# Fitting a minibinder to the strands of a DUF1108 family protein

How does a binder grip a surface where greasy side chains lie among charges, amides and exposed backbone? Covering the nonpolar groups is favorable, but any polar group that loses its water needs a new partner. The strands and loops of our target, a DUF1108 family protein, pose this problem for a 93-residue minibinder. All structures and binding changes here are computed, not measured.

The target sequence: MYYEIGEIIRKNIHVNGFDFKLFILKGHMGISIQVKDMNNVPIKHAYVVDENDLDMASELFNQAIDEWIEENTDEQDRLINLVMRW

The starting binder: GDEIKIIYKFKIENPDEVENDYSPYKTLHAEVPNRGIAVILEVARKPIWIYIYYLDGRDELITLKDLKELRELRKSNPLLKDFLKFAEKELEL

The predicted pose of the binder on its target:
């Protein structure tokens, strides 16, 4: 896949009942990736120099999103969400 | 000085036109090759965020309260000095 330098990809993503904003931007040295909550508060950011590292970056973003969800879900809601996955 | 390669710039002159106090109305995304970093400056009504990306995969997020703290950071941080000086001109801060 080919991206032009300075081209921004913006997408809303949905994970476990929460929405997030994803930003991807190609630079000269690599690809900038940011995830923010719906109030634009940053959750995770990374700069991937080697495309082979994209899988590792994806795992780090998934971990950061899961941690954010735990911090923004009270204990009762967390238990309900876990049971509802059944 | 350091070479500043602009990747993306966004500027709205009226800060009240953005969605909320955390939505940036001025942004500069640049690369600073001789420092081995990529840097994003985001200026919102309440916070200022500086994202620093290093070639070894480390990243940092600096949260500042206002433009006064941004100017203090520019004076005290050798890594960001040239970038912030450039950004203050480029974004009219």
């Amino acid at each position: 896949m080919y991206y032009e330098i300075g081209e921004i990809i913006r997408k809303n993503i949905h994970v476990n009942g929460f929405d997030f904003k994803l930003f991807i931007l190609k630079g000269h040295m690599g690809i900038s990736i940011q995830v923010k909550d719906m109030n634009n508060v940053p959750i995770k950011h990374a700069y991937v120099v080697d495309e082979n590292d994209l899988d590792m970056a994806s795992e780090l973003f998934n971990q950061a999103i899961d941690e954010w969800i735990e911090e923004n879900t009270d204990e009762q809601d967390r238990l309900i969400n876990l049971v509802m996955r059944w | 000085g350091d070479e500043i390669k602009i990747i993306y710039k966004f500027k709205i002159e009226n800060p009240d036109e953005v969605e909320n106090d955390y939505s940036p109305y001025k942004t500069l995304h640049a690369e600073v090759p001789n420092r081995g970093i990529a840097v994003i400056l985001e200026v919102a009504r309440k916070p200022i965020w500086i994202y620093i990306y290093y070639l070894d995969g480390r990243d940092e997020l600096i949260t500042l309260k206002d433009l006064k703290e941004l100017r203090e950071l520019r004076k005290s941080n050798p890594l960001l000095k040239d970038f912030l000086k450039f950004a203050e001109k480029e974004l009219e801060l």

Each mutant is made from, and compared with, the parent sequence, meaning the best binder so far. Edited residues always belong to the binder.

## Tyr8Ser

Tyr8, on the first strand, lies against the target's Ile8 and Leu25 and hydrogen-bonds to its Arg10. What happens with serine here? Predicted stability is about the same, and the parent sequence stays. Serine only grazes the target, but binder Tyr51 and Tyr53 pick up contacts that may compensate.

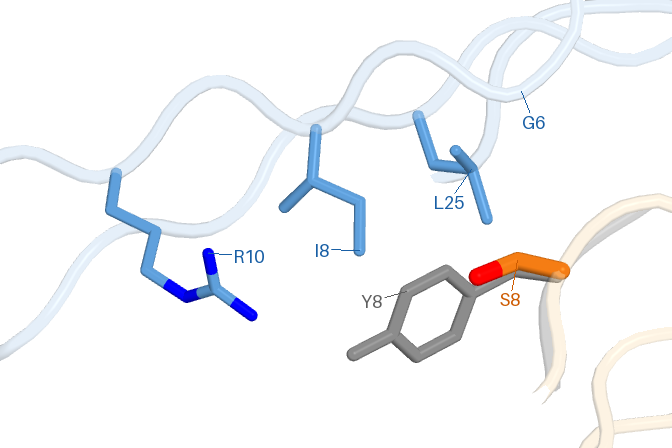
Tyr8Ser, with the old side chain gray, the new one orange, and target Gly6, Ile8, Arg10 and Leu25 blue. The close-ups each come from a single predicted structure, whose polar contacts are dashed; a bond that most other predictions lack is treated as absent in the text.

## Ser23Pro

Loop residue Ser23 hydrogen-bonds to target Asn40. How does proline fare? It is predicted to destabilize the complex and is dropped. No reliable pose emerges, but the missing hydroxyl or a constrained backbone could be responsible.

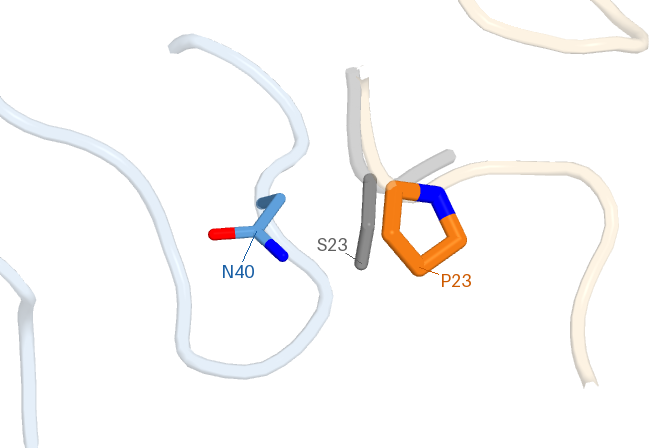
Ser23Pro laid onto the parent sequence's pose, beside target Asn40.

## His29Ser

On the second strand, His29 rests against target Leu25. Does shrinking it to serine matter? The modelled complex is about as stable as before, so histidine stays. Serine hardly reaches Leu25, suggesting that this contact contributes little here.

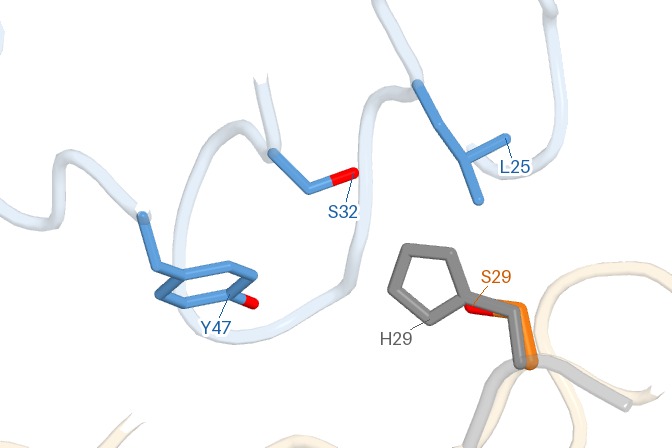
His29Ser with target Leu25, Ser32 and Tyr47.

## Glu31Thr

Glu31, on the same strand, lies along target Gly27, His28 and Met29, hydrogen-bonding to the backbone of the latter two and to target Tyr47. What does threonine do? It is predicted to destabilize the complex, and glutamate remains. The mutant's pose is uncertain; threonine is probably too short to make the same bonds.

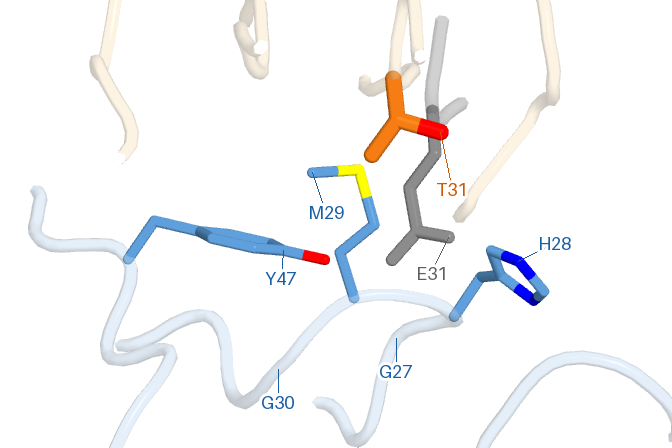
Glu31Thr with target Gly27, His28, Met29, Gly30 and Tyr47.

## Trp49Tyr

Trp49, on the fourth strand, covers target Val41 and Pro42. How does the smaller tyrosine compare? Computed stability hardly moves, and tryptophan stays. Tyrosine still covers Pro42, which may suffice, although it releases Val41 and binder Tyr8 loses touch with target Ile8.

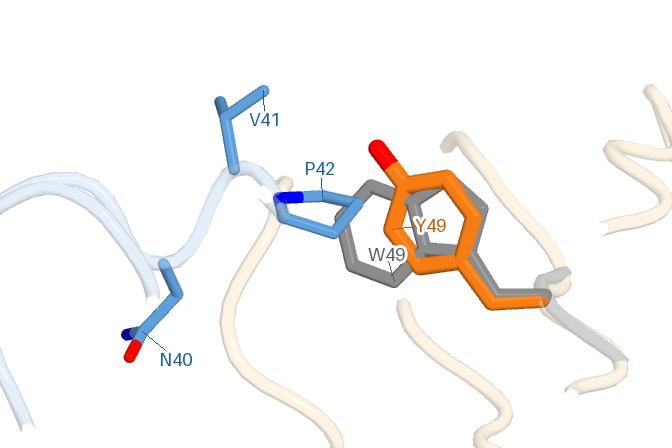
Trp49Tyr with target Asn40, Val41 and Pro42.

## Glu60Asp

On the fifth strand, Glu60 hydrogen-bonds through its backbone to target His45. What follows from shortening it to aspartate? The edit is predicted to be neutral and is not kept. The bond persists, as one might expect when the main chain makes it.

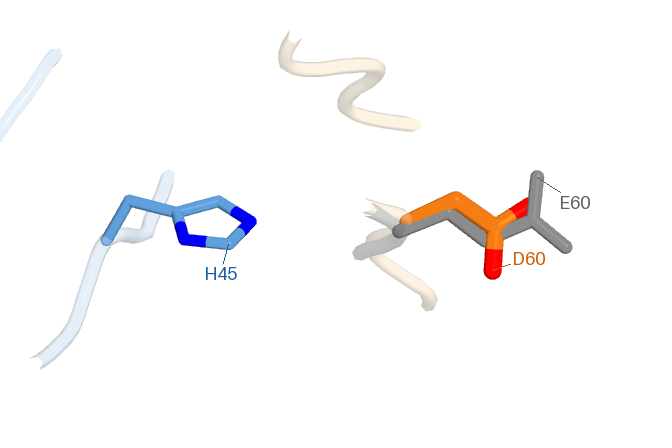
Glu60Asp with target His45.

## Asp59Ser

Neighboring Asp59 both touches and hydrogen-bonds to target His45. What if it becomes a small, uncharged serine? Predicted stability holds level, leaving the parent sequence in place. Serine merely brushes His45, so aspartate's interactions seem to bring little net benefit.

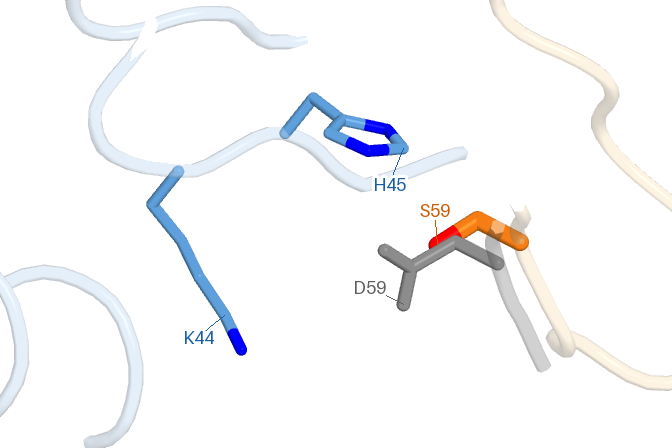
Asp59Ser with target Lys44 and His45.

## Gly36Ser

Gly36, on the third strand, just skims target Met29. Does adding a serine side chain change anything? No appreciable shift in stability is predicted, and glycine stays. Serine finds no lasting partner on the target, which probably explains the indifference.

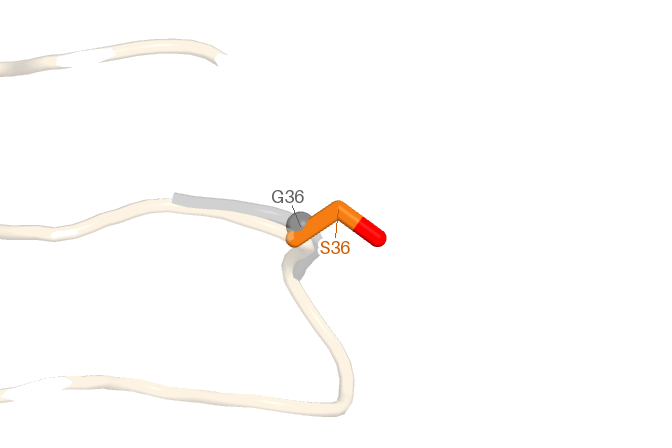
Gly36Ser, with no target residue close enough to draw.

## Asn14Asp

Loop residue Asn14 has no consistent target contact. What does aspartate's negative charge do? The computed effect is negligible, so the edit is left behind. Aspartate also stays clear of the target, apparently too distant to matter.

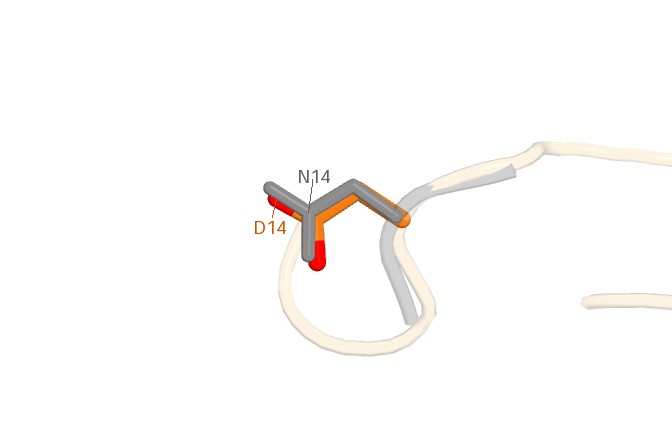
Asn14Asp, with no target residue within drawing range.

## Glu31Leu

Return to Glu31, bonded to the backbone of target His28 and Met29. How does nonpolar leucine do against that loop? This mutant is predicted to destabilize the complex and is set aside. It cannot be placed with confidence. Since threonine and leucine both fall short, the likely requirement is glutamate's combination of reach and hydrogen-bond acceptors.

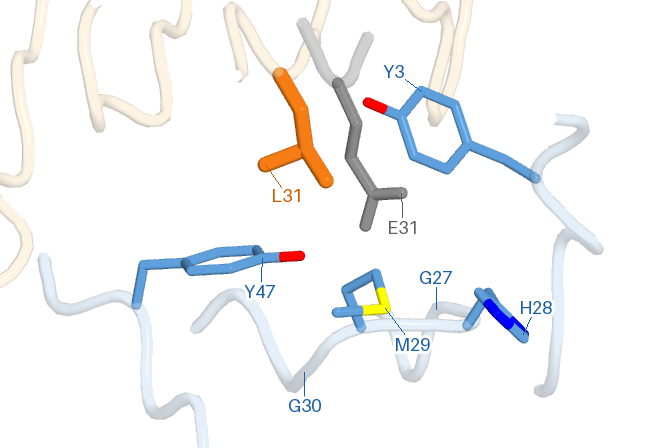
Glu31Leu with target Tyr3, Gly27 through Gly30, and Tyr47.

## Pro24Glu

Pro24, in a loop, scarcely meets target Lys36. What comes of offering that lysine a glutamate? Modelled stability is essentially unchanged, and proline stays. Glutamate forms a salt bridge with Lys36 and a hydrogen bond to target Asn40, which also trades its bond with binder Ser23 for one with Tyr22's backbone. The cost of shedding water or loosening the loop may cancel the gains.

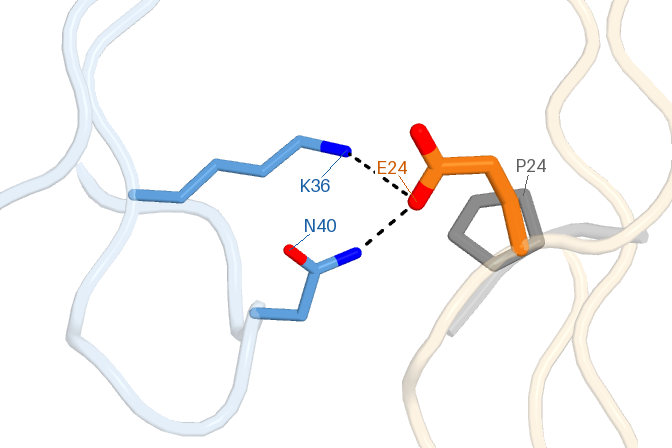
Pro24Glu with target Lys36 and Asn40.

## Asp59Thr

Asp59 still leans on and hydrogen-bonds to target His45. What would you expect from threonine? It is predicted to stabilize the complex greatly, and this mutant becomes the parent sequence.

Threonine nestles against target His45 and Ala46. Binder Tyr51 now touches target Gln34, while binder Tyr53 meets Ser32 and hydrogen-bonds to Gln34. Binder Ile7 loses contact with target His28, and Glu31 its bond to target Tyr47. Serine also removes the charge, without benefit, so threonine's extra methyl group is the likely difference: it adds packing surface and a branched shape that suits strands.

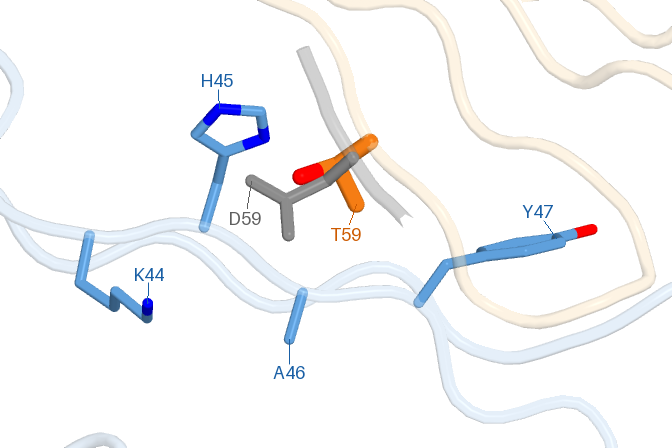
Asp59Thr with target Lys44, His45, Ala46 and Tyr47.

## Phe10Glu

Phe10, on the first strand, makes no persistent target contact. How does glutamate fare? The prediction is a draw, so phenylalanine remains. A salt bridge forms with target Arg10, but competition from water may leave it worth little.

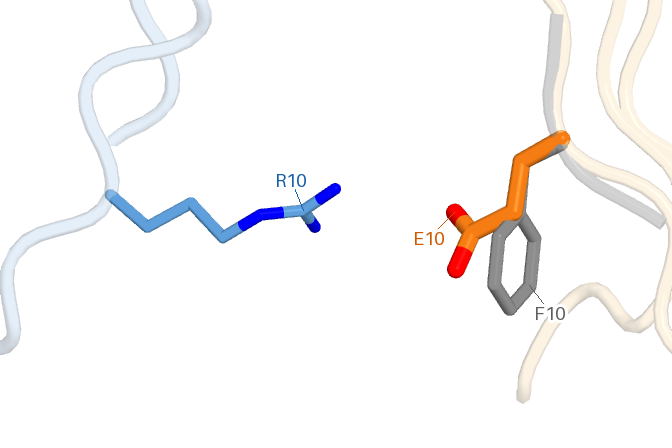
Phe10Glu with target Arg10.

## Lys5Leu

Lys5, on the same strand, also lacks a regular partner on the target. What happens with leucine? The edit is predicted to destabilize the complex severely and is discarded. There is no dependable pose, and the contacts do not explain the loss. An effect on the binder's fold or charge is possible.

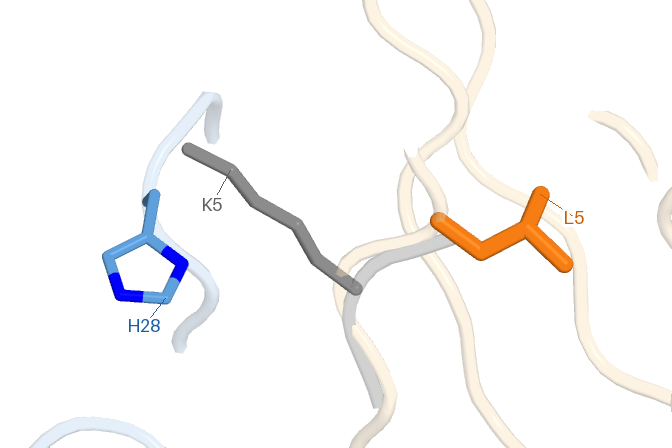
Lys5Leu laid onto the parent sequence's pose, near target His28.

## Ile40Gln

On the third strand, Ile40 lightly brushes target Ser32 and Gln34. What does exchanging hydrocarbon for an amide do? Glutamine is predicted to stabilize the complex by a wide margin, and it joins Thr59 in the parent sequence.

Gln40 hydrogen-bonds to target Gln34. Elsewhere, binder His29 bonds to target Ser32, Thr59 bonds to the backbone of target His45, and Glu60's backbone bond to His45 is seen again. An amide can both donate and accept hydrogen bonds, so it plausibly suits this polar patch and helps neighboring strands settle.

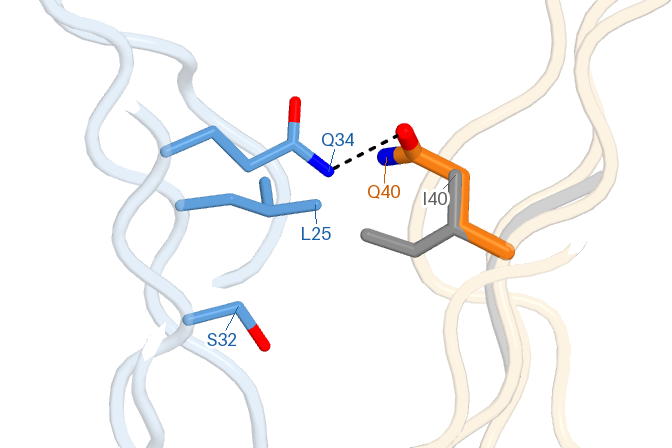
Ile40Gln with target Leu25, Ser32 and Gln34.

## Ala38Thr

Ala38, also on the third strand, sits against target Tyr47. How does threonine do here? It is predicted to destabilize the complex, so alanine stays. Threonine keeps the contact and adds a hydrogen bond to Tyr47, while target Gln34 switches its bond from binder Tyr53 to Tyr51. The extra bulk may disturb the surrounding polar network.

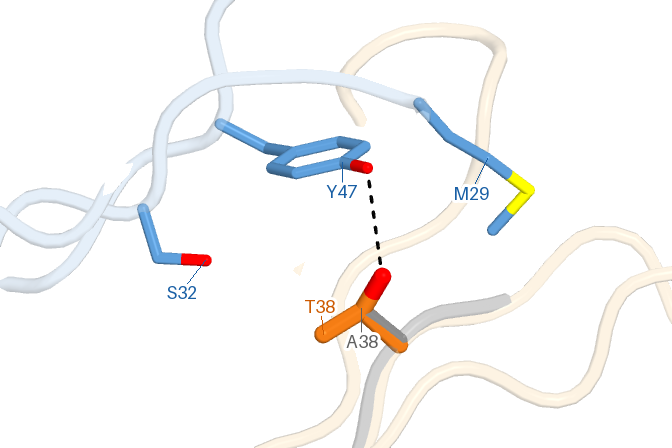
Ala38Thr with target Met29, Ser32 and Tyr47.

## What this target asks of a binder

The best design carries Asp59Thr and Ile40Gln. Its interface is confidently modelled, and its complex is predicted to be far more stable than the starting one.

Its sequence: GDEIKIIYKFKIENPDEVENDYSPYKTLHAEVPNRGIAVQLEVARKPIWIYIYYLDGRTELITLKDLKELRELRKSNPLLKDFLKFAEKELEL

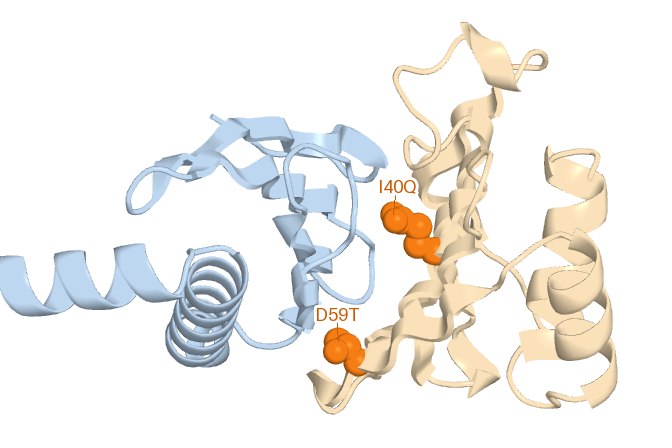
The final complex, with the target pale blue, the binder pale orange, and the Asp59Thr and Ile40Gln side chains as orange spheres.

The predictions favor a small branched threonine at binder position 59, against target His45 and Ala46, and an amide at 40, facing target Gln34. They favor glutamate at 31 for the backbone of target His28 and Met29, serine over proline at 23, and compact alanine at 38. Binder Tyr51 and Tyr53 supply broad aromatic packing, though no mutant tests them.

The edits to avoid, by these predictions, are threonine or leucine at 31, proline at 23, threonine at 38 and leucine in place of Lys5. New salt bridges from positions 10 and 24 bring no clear computed gain, so judge each added contact together with what happens to its neighbors.